User: How does this starting nanobody sit on its target, a PTS EIIA type-4 domain-containing protein from Olsenella?

Target: MQLILASHGPLAEAFLQSAELITGMRPSSCHVLTMAMETSQEEVVRELDELFSHFALDEDVLALTDVFGGSITNILVEYSVEHPMRIVAGASFPMVLEALLSMPSKCTDGFVDGLMKVGRDGVVDVRRRITELGGEGEI

Starting nanobody: QVQLVESGGGLVQPGGSLRLSCAASRSISSAVHMGWYRQAPGKERESVASHDFSDTLNYADSVKGRFTISRDNAKNTVYLQMNSLKPEDTAVYYCTTLSLSDFRLSWGQGTQVTVSS

Co-folded model of the target and the binder:
């Protein structure tokens, strides 16, 4: 499986650098795609063409993106018409860590559902969570 | 830094079973990730079984239904029960833990599993 981290600005690269700090991992199968203010759609497509030229023909590809409906996500959706890939928007740091730690050979529905669950469960009101664990008004 | 020591590897015939153990030098009750990886000769290291950030158990498709990850927090030990072993399961098996208090993924030294007639 190939993993693409895609974002407006430096978020995807920062995710990968922070994950490497924690895990010691920087797999050759993990890639960063960045869209800056001046980056054109054609430039993004050229970068995608270069990445995909190195992938095996039937290799599964997963993209984790910053925001649903954002320009980078929409470019990936359009690109996926001719170059099959799975796209999950709204990526969080726990999702990036889990993806790197797992890196399965196949990007199954079960794997994607698991990443989405990690993303949802990783969003925590810490004050409320501490109160629930303590149970007796500790804050 | 957490120290991890694997044991329970060895030579086994196809269809056999093994139970791997991973003893941790500190409490694992607060670990946010616990896993088993394996590396066969000439291949990249791959995830076999894990306990993910959402407390969900995950298995590689190649071992699903045959392997079971578990843990005993009182003993600071992670287990991998391996049933119906195949020659393709031959590898060095590594235990991992991630605790946010250490903020680093810890690895054991590995234990060899060989499945051969």
């Amino acid at each position: 499986m190939q993993l693409i981290l895609a974002s407006h600005g430096p978020l995807a690269e920062a995710f990968l650098q922070s994950a490497e700090l924690i895990t010691g991992m920087r797999p050759s199968s993990c890639h960063v795609l960045t869209m800056a203010m001046e980056t054109s759609q054609e430039e993004v497509v050229r970068e995608l063409d270069e990445l995909f030229s190195h992938f095996a023909l039937d290799e599964d590809v997963l993209a984790l993106t910053d925001v649903f409906g954002g320009s980078i996500t929409n470019i990936l959706v359009e690109y996926s018409v001719e170059h099959p890939m799975r796209i999950v928007a709204g990526a969080s740091f726990p999702m990036v860590l889990e993806a790197l730690l797992s890196m399965p050979s196949k990007c199954t529905d079960g794997f994607v559902d698991g990443l989405m669950k990690v993303g949802r469960d990783g969003v925590v009101d810490v004050r409320r969570r501490i109160t629930e664990l303590g149970g007796e008004g500790e804050i | 830094q957490v120290q991890l020591v694997e044991s329970g590897g060895g030579l086994v015939q196809p269809g056999g079973s093994l139970r791997l153990s991973c003893a941790a030098s500190r409490s694992i009750s607060s670990a946010v990730h616990m896993g088993w990886y394996r590396q066969a000769p000439g291949k990249e290291r791959e995830s076999v079984a894990s306990h993910d950030f959402s407390d969900t158990l995950n298995y590689a498709d190649s071992v699903k239904g045959r392997f079971t990850i578990s843990r005993d927090n009182a003993k600071n030990t992670v287990y991998l029960q391996m049933n119906s072993l195949k020659p393709e399961d031959t590898a060095v098996y590594y235990c991992t833990t991630l605790s946010l208090s250490d903020f680093r993924l810890s690895w054991g030294q590995g234990t060899q599993v060989t499945v051969s007639s």

Advisor: Every structure and outcome here is predicted rather than measured. Numbering runs sequentially along each chain, without an antibody scheme.

In CDR3, Leu98 and Phe103 lie against target Ile22, while Leu105 forms a backbone-to-backbone hydrogen bond with it and touches target Thr23 and Leu101. In CDR2, Phe53 meets target Leu97 and Val118, Ser54 touches target Lys117 and hydrogen-bonds to target Asp121, and Asp52 sits beside the similarly charged target Glu98. CDR1's His33 and framework Tyr37 engage target Leu101, and framework Ser47 rests on target Ser102.

User: What happens with Phe53Tyr, Ser54Asp, Phe103Leu and Leu105His in the nanobody?

Advisor: This trial ranks far worse than the start, which remains the baseline. No reliable pose emerges, so the new contacts are unknown. Asp54 might repel target Asp121, and His105 brings polarity to a leucine's packing site, but no single edit can be blamed.

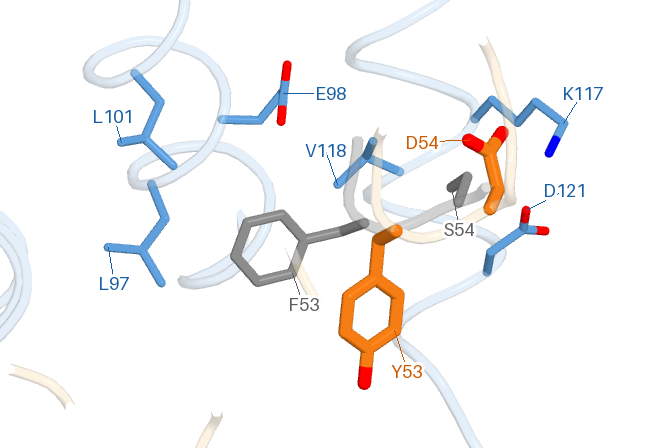
Phe53Tyr and Ser54Asp are overlaid on the earlier pose near target Leu97, Val118 and Asp121, with old side chains gray, new ones orange and target residues blue. In every panel, a dashed line is a polar contact in that particular model; the discussion ignores those that don't recur across predictions.

User: What about Ser54Ala with Phe103Arg?

Advisor: The predicted effect is strongly negative, and the nanobody cannot be placed with confidence. Alanine lacks serine's hydroxyl for bonding to target Asp121, while arginine puts a charge where a ring covered target Ile22. Either could be costly.

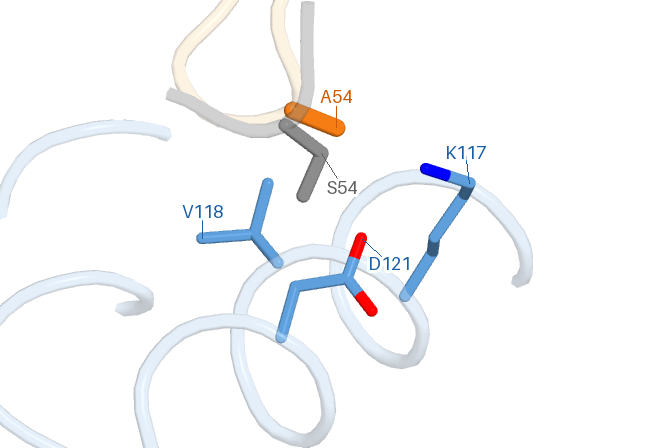
Ser54Ala is overlaid on the earlier pose beside target Lys117, Val118 and Asp121.

User: And Phe53Tyr with Ser54Gly?

Advisor: These are expected to hurt badly, again leaving no dependable pose. Tyrosine adds a hydroxyl to a ring that lay on hydrophobic target residues, and glycine removes a hydrogen-bonding side chain and may loosen CDR2. Their effects cannot be separated.

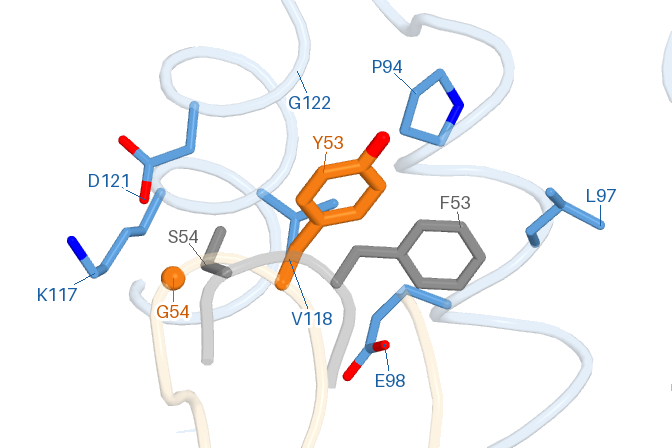
Phe53Tyr and Ser54Gly appear with target Leu97, Lys117, Val118 and Asp121.

User: How do His33Arg and Arg104Leu fare?

Advisor: They rank better, and both enter the baseline. Arg33 keeps histidine's contact with target Leu101, adding a salt bridge to target Glu98 and a hydrogen bond to target Ser102. In CDR3, Arg104 only grazed target Leu21 and Ile22, whereas Leu104 settles against that isoleucine, a natural hydrophobic pairing. Phe53 also gains contact with target Glu98. This trial alone cannot divide the credit.

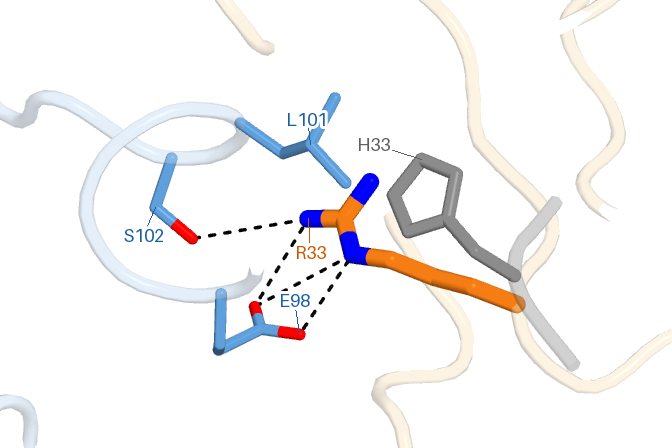
His33Arg is shown with target Glu98, Leu101 and Ser102.

User: What do Val32Tyr, Thr56Asn, Asn58Tyr and Leu98Ile do?

Advisor: Their predicted effect is positive, and all four carry forward. Position 58 in CDR2 had no steady contact, but tyrosine's broad ring reaches target Ser102, Pro104 and Phe111. Where Thr56 brushed target Lys117, Asn56 hydrogen-bonds to the backbone of target Gly114. Tyr32 gains a faint touch on target Pro94 and Leu97, while Ile98 has less contact with target Ile22 than leucine did.

Elsewhere, framework Tyr37 and Trp107 meet target Met25 and Ser54 adds a backbone hydrogen bond to target Lys117, although Arg33 and Phe53 lose some packing. The wider footprint may explain the gain.

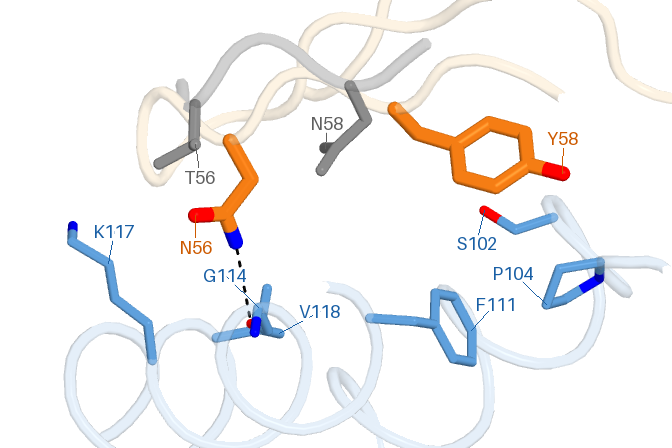
Thr56Asn and Asn58Tyr are shown with target Ser102, Pro104, Phe111, Gly114 and Lys117.

User: What comes of Ser54Thr, Asn56Asp, Tyr58Thr and Ile98Lys?

Advisor: The combination ranks far worse, with no trustworthy pose. Thr58 is probably too short to cover the tyrosine's patch, Thr54 adds a branch at a closely bonded site, and the other edits introduce charges near target Gly114 and Ile22. Any of these might contribute.

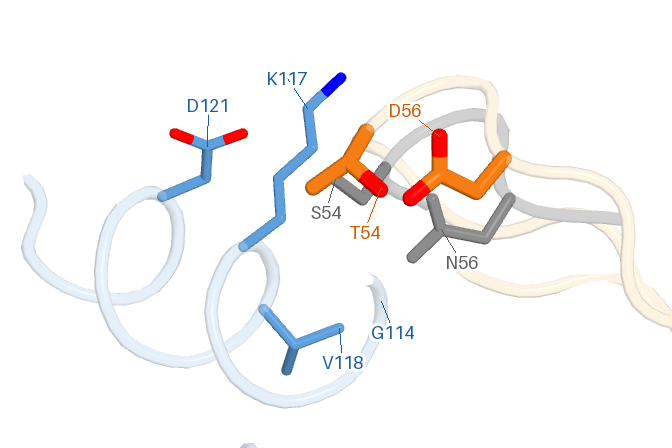
Ser54Thr and Asn56Asp appear beside target Gly114, Lys117, Val118 and Asp121.

User: What does Phe103Thr do alone?

Advisor: The predicted effect is neutral, so the baseline keeps phenylalanine. Its ring touches target Ile22 and Leu97, while threonine retains only the former, and Arg33 regains packing against target Glu98. An aromatic ring therefore seems dispensable at this CDR3 position.

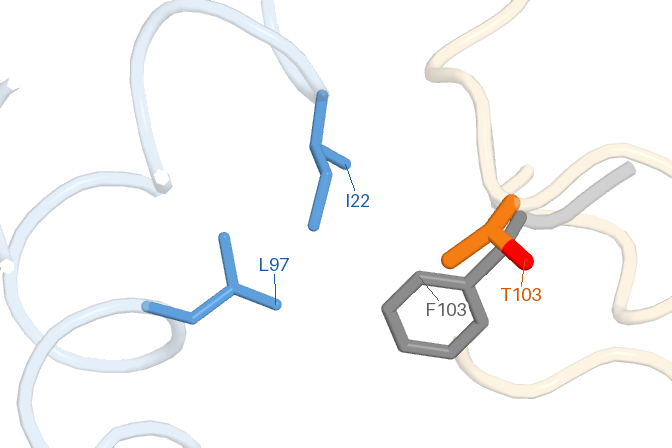
Phe103Thr is shown with target Ile22 and Leu97.

User: And Ser50Asn with Phe103Tyr?

Advisor: That pair is expected to hurt considerably. Asn50 in CDR2 skims target Glu98 and Ser102, just as serine did. Tyr103 loses target Leu97 and hardly reaches target Ile22. The framework contacts with target Met25 also go, as does Tyr58's with target Ser102. A hydroxyl at the ring's tip may fit this hydrophobic patch poorly, though Asn50 could also be responsible.

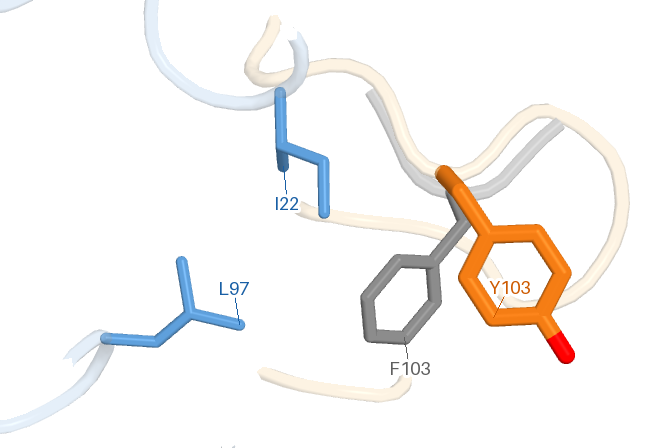
Phe103Tyr is shown with target Ile22 and Leu97.

User: How does Leu105Tyr compare with the baseline?

Advisor: It ranks far worse. Tyrosine preserves the backbone bond to target Ile22 and the contacts with target Thr23 and Leu101, even adding packing against that isoleucine. However, Leu104 loses target Ile22, and Tyr37 and Trp107 lose target Met25. The larger side chain may be accommodated at its neighbours' expense.

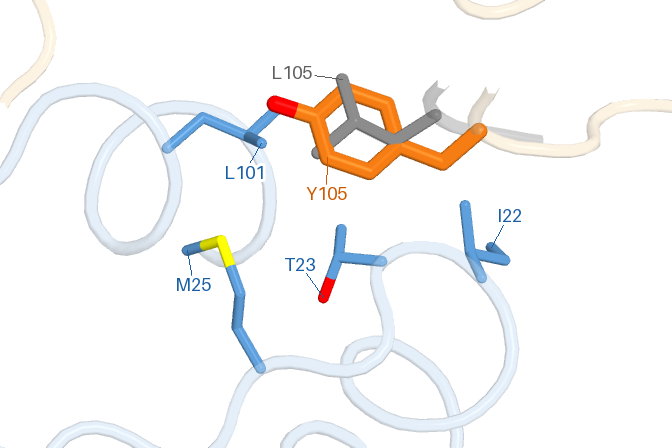
Leu105Tyr appears among target Ile22, Thr23, Met25 and Leu101.

User: What about Phe53Leu and Asn56Ser?

Advisor: The predicted effect is negative. Phe53 lies across target Val118, Asp121 and Gly122, whereas leucine finds no lasting contact. Ser56 trades the bond to target Gly114 for one to target Lys117. Ser54 also loses its backbone bond to that lysine, and Tyr58 leaves target Pro104. Together, the smaller side chains seem to seat CDR2 less well along the target helix.

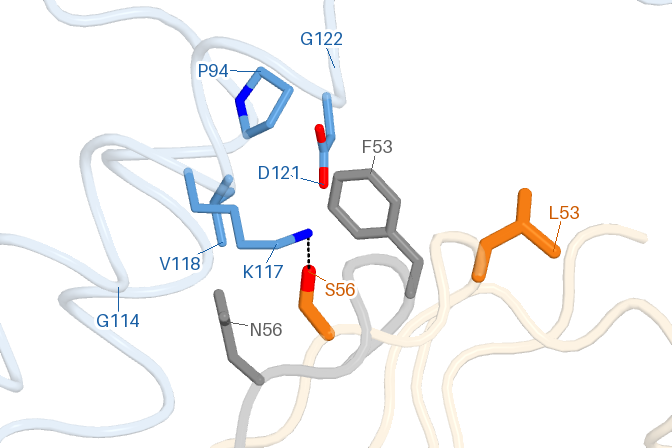
Asn56Ser and Phe53Leu are shown with target Gly114, Lys117, Val118, Asp121 and Gly122.

User: What follows from Tyr32Asp, Arg33Gly, Phe53Leu and Phe103Leu?

Advisor: They are expected to hurt severely, and no convincing pose remains. Three aromatic rings disappear, and glycine removes the side chain that reached target Glu98, Leu101 and Ser102. Lost packing across all three CDRs is a plausible cause.

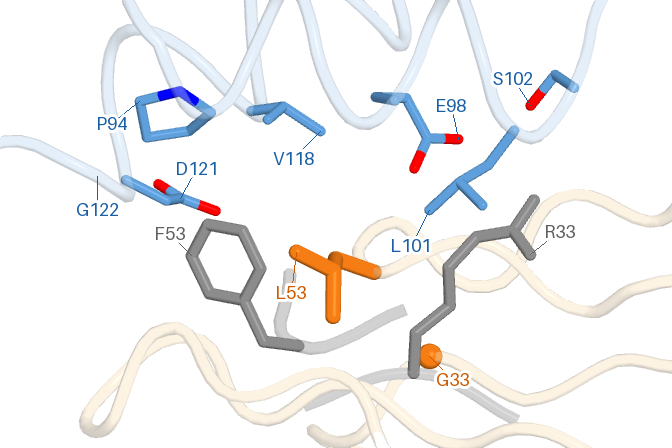
Phe53Leu and Arg33Gly appear with target Glu98, Leu101, Ser102, Val118 and Asp121.

User: And Leu105Phe by itself?

Advisor: This trial ranks far worse. Phenylalanine keeps leucine's backbone bond and packing partners, but contacts shift elsewhere. Ser54 loses its backbone bond to target Lys117, Tyr58 leaves target Phe111, and Phe103 leaves target Leu97, while other residues gain packing around target Leu97 and Glu98. Since tyrosine also fares badly here, ring bulk or shape is a likelier problem than the hydroxyl.

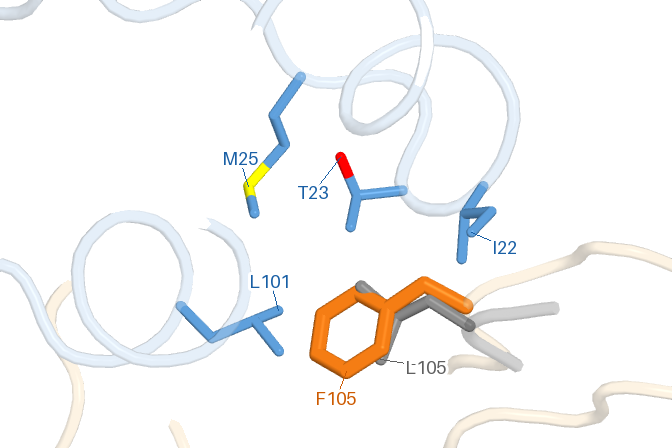
Leu105Phe appears among target Ile22, Thr23, Met25 and Leu101.

User: What is the effect of Asp52Asn?

Advisor: It is expected to help, and it joins the baseline. Asp52 held a negative charge close to target Glu98. Asparagine is nearly the same size but neutral, and its amide donates a hydrogen bond to that glutamate. This edit stands alone, so it earns the credit, most likely for replacing repulsion with attraction.

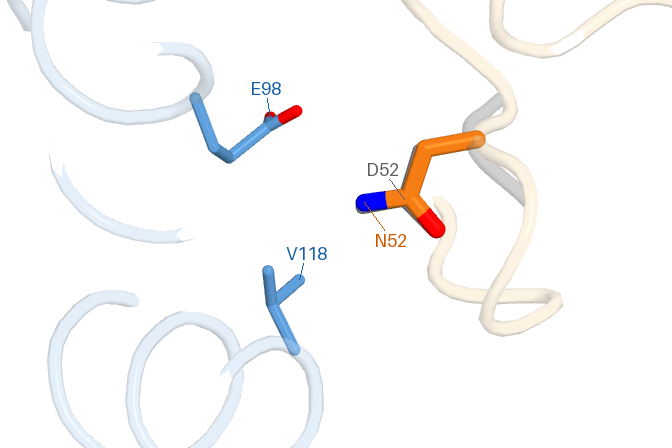
Asp52Asn is shown with target Glu98 and Val118.

User: What if Leu104Arg restores the starting residue?

Advisor: The ranking is essentially unchanged, and leucine stays. Both residues rest against target Ile22, arginine presumably through the hydrocarbon part of its side chain. This suggests that His33Arg drove the earlier paired gain, although the surrounding design has since changed.

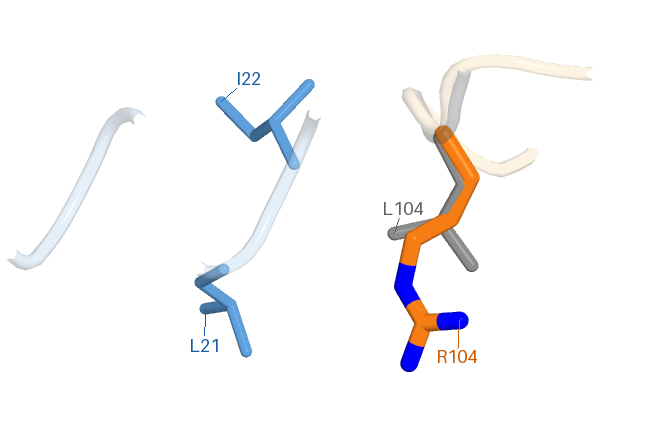
Leu104Arg appears beside target Leu21 and Ile22.

User: How about Ser99Arg?

Advisor: It is expected neither to help nor to hurt, and is not kept. Neither side chain makes steady contact with the target from this CDR3 position, which probably explains why the added size and charge matter so little.

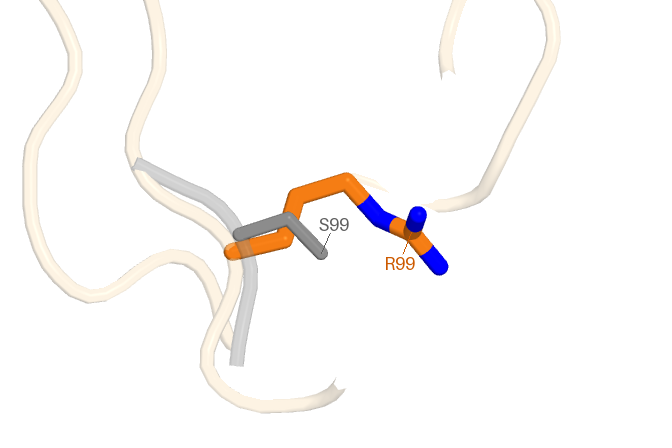
Ser99Arg is shown with no target residue close enough to draw.

User: What happens with Tyr32Phe, Arg33Leu, Phe103Ile and Leu105Pro?

Advisor: The predicted effect is strongly negative, with no reliable placement. Proline lacks a backbone amide hydrogen and constrains the chain, so it could disrupt position 105's bond to target Ile22. Leu33 also cannot make arginine's polar contacts, and the other edits alter residues touching target Leu97, so proline is only a suspect.

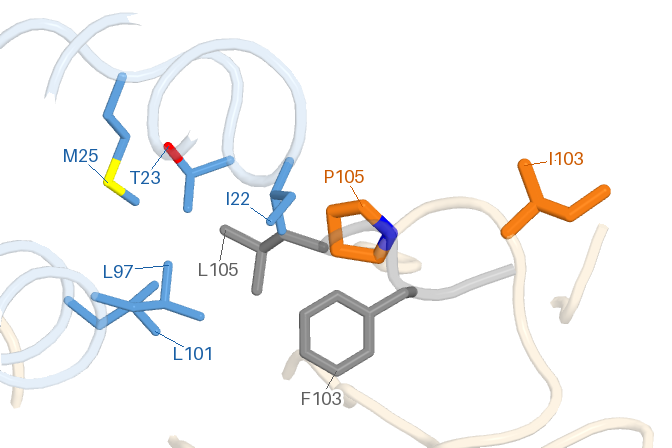
Leu105Pro and Phe103Ile are overlaid on the earlier pose near target Ile22, Thr23, Leu97 and Leu101.

User: And Asp55Gly with Leu100Phe?

Advisor: They rank about level with the baseline, which stays. Position 55 in CDR2 and position 100 in CDR3 have no consistent target contact before or after. Belonging to a binding loop does not necessarily put a residue in the interface.

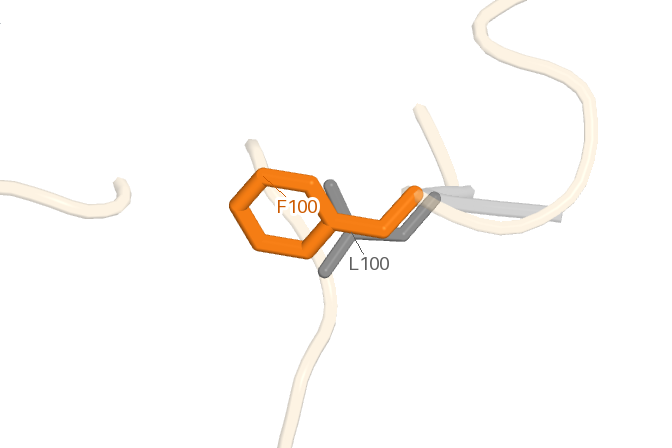
Leu100Phe is shown with no target residue near enough to include.

User: What does Arg33Tyr do?

Advisor: Its predicted effect is neutral, and arginine remains. Tyrosine keeps the contact with target Leu101 but gives up the salt bridge to target Glu98 and the hydrogen bond to target Ser102. Those polar links thus appear optional. Histidine touched the same leucine, so the contacts do not fully explain this position's preferences.

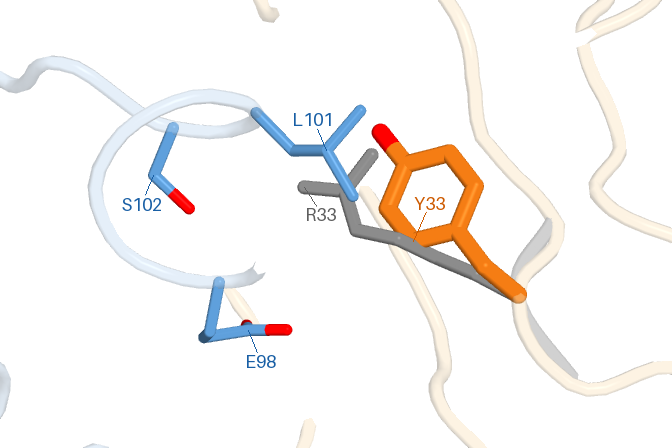
Arg33Tyr is shown with target Glu98, Leu101 and Ser102.

User: Which design comes out best overall?

Advisor: It carries Val32Tyr, His33Arg, Asp52Asn, Thr56Asn, Asn58Tyr, Leu98Ile and Arg104Leu. It ranks far better than the start, and its interface is confidently predicted.

Best design: QVQLVESGGGLVQPGGSLRLSCAASRSISSAYRMGWYRQAPGKERESVASHNFSDNLYYADSVKGRFTISRDNAKNTVYLQMNSLKPEDTAVYYCTTISLSDFLLSWGQGTQVTVSS

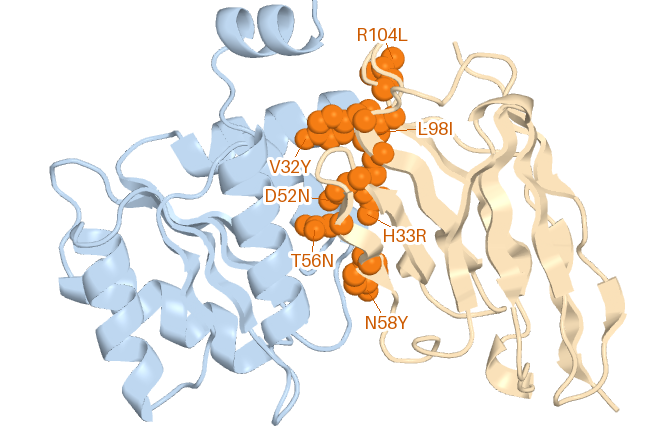
The whole final complex shows the target in pale blue and the binder in pale orange, with side chains that differ from the start as orange spheres.

User: So what does this target want from a binder?

Advisor: The predictions most clearly favor a neutral hydrogen-bond donor, asparagine, at binder position 52 opposite target Glu98, and leucine at 105, with its backbone bonded to target Ile22.

Grouped edits give less direct support to Phe53 and the small, polar Ser54 against the target helix around Val118 and Asp121, Asn56 near target Gly114, and an aromatic Tyr58 over target Pro104 and Phe111. Framework Tyr37 and Trp107 cover target Met25, a contact lost in two poorly ranked variants.

There is more freedom elsewhere in the binder: arginine or tyrosine at 33 against target Leu101, and phenylalanine or threonine at 103 and leucine or arginine at 104 against target Ile22. The edits at 55, 99 and 100 make little difference.

The predictions argue against a negative charge at 52 and aromatic rings at 105 and, more tentatively, against proline at 105, tyrosine at 103, or replacing Phe53 or Ser54.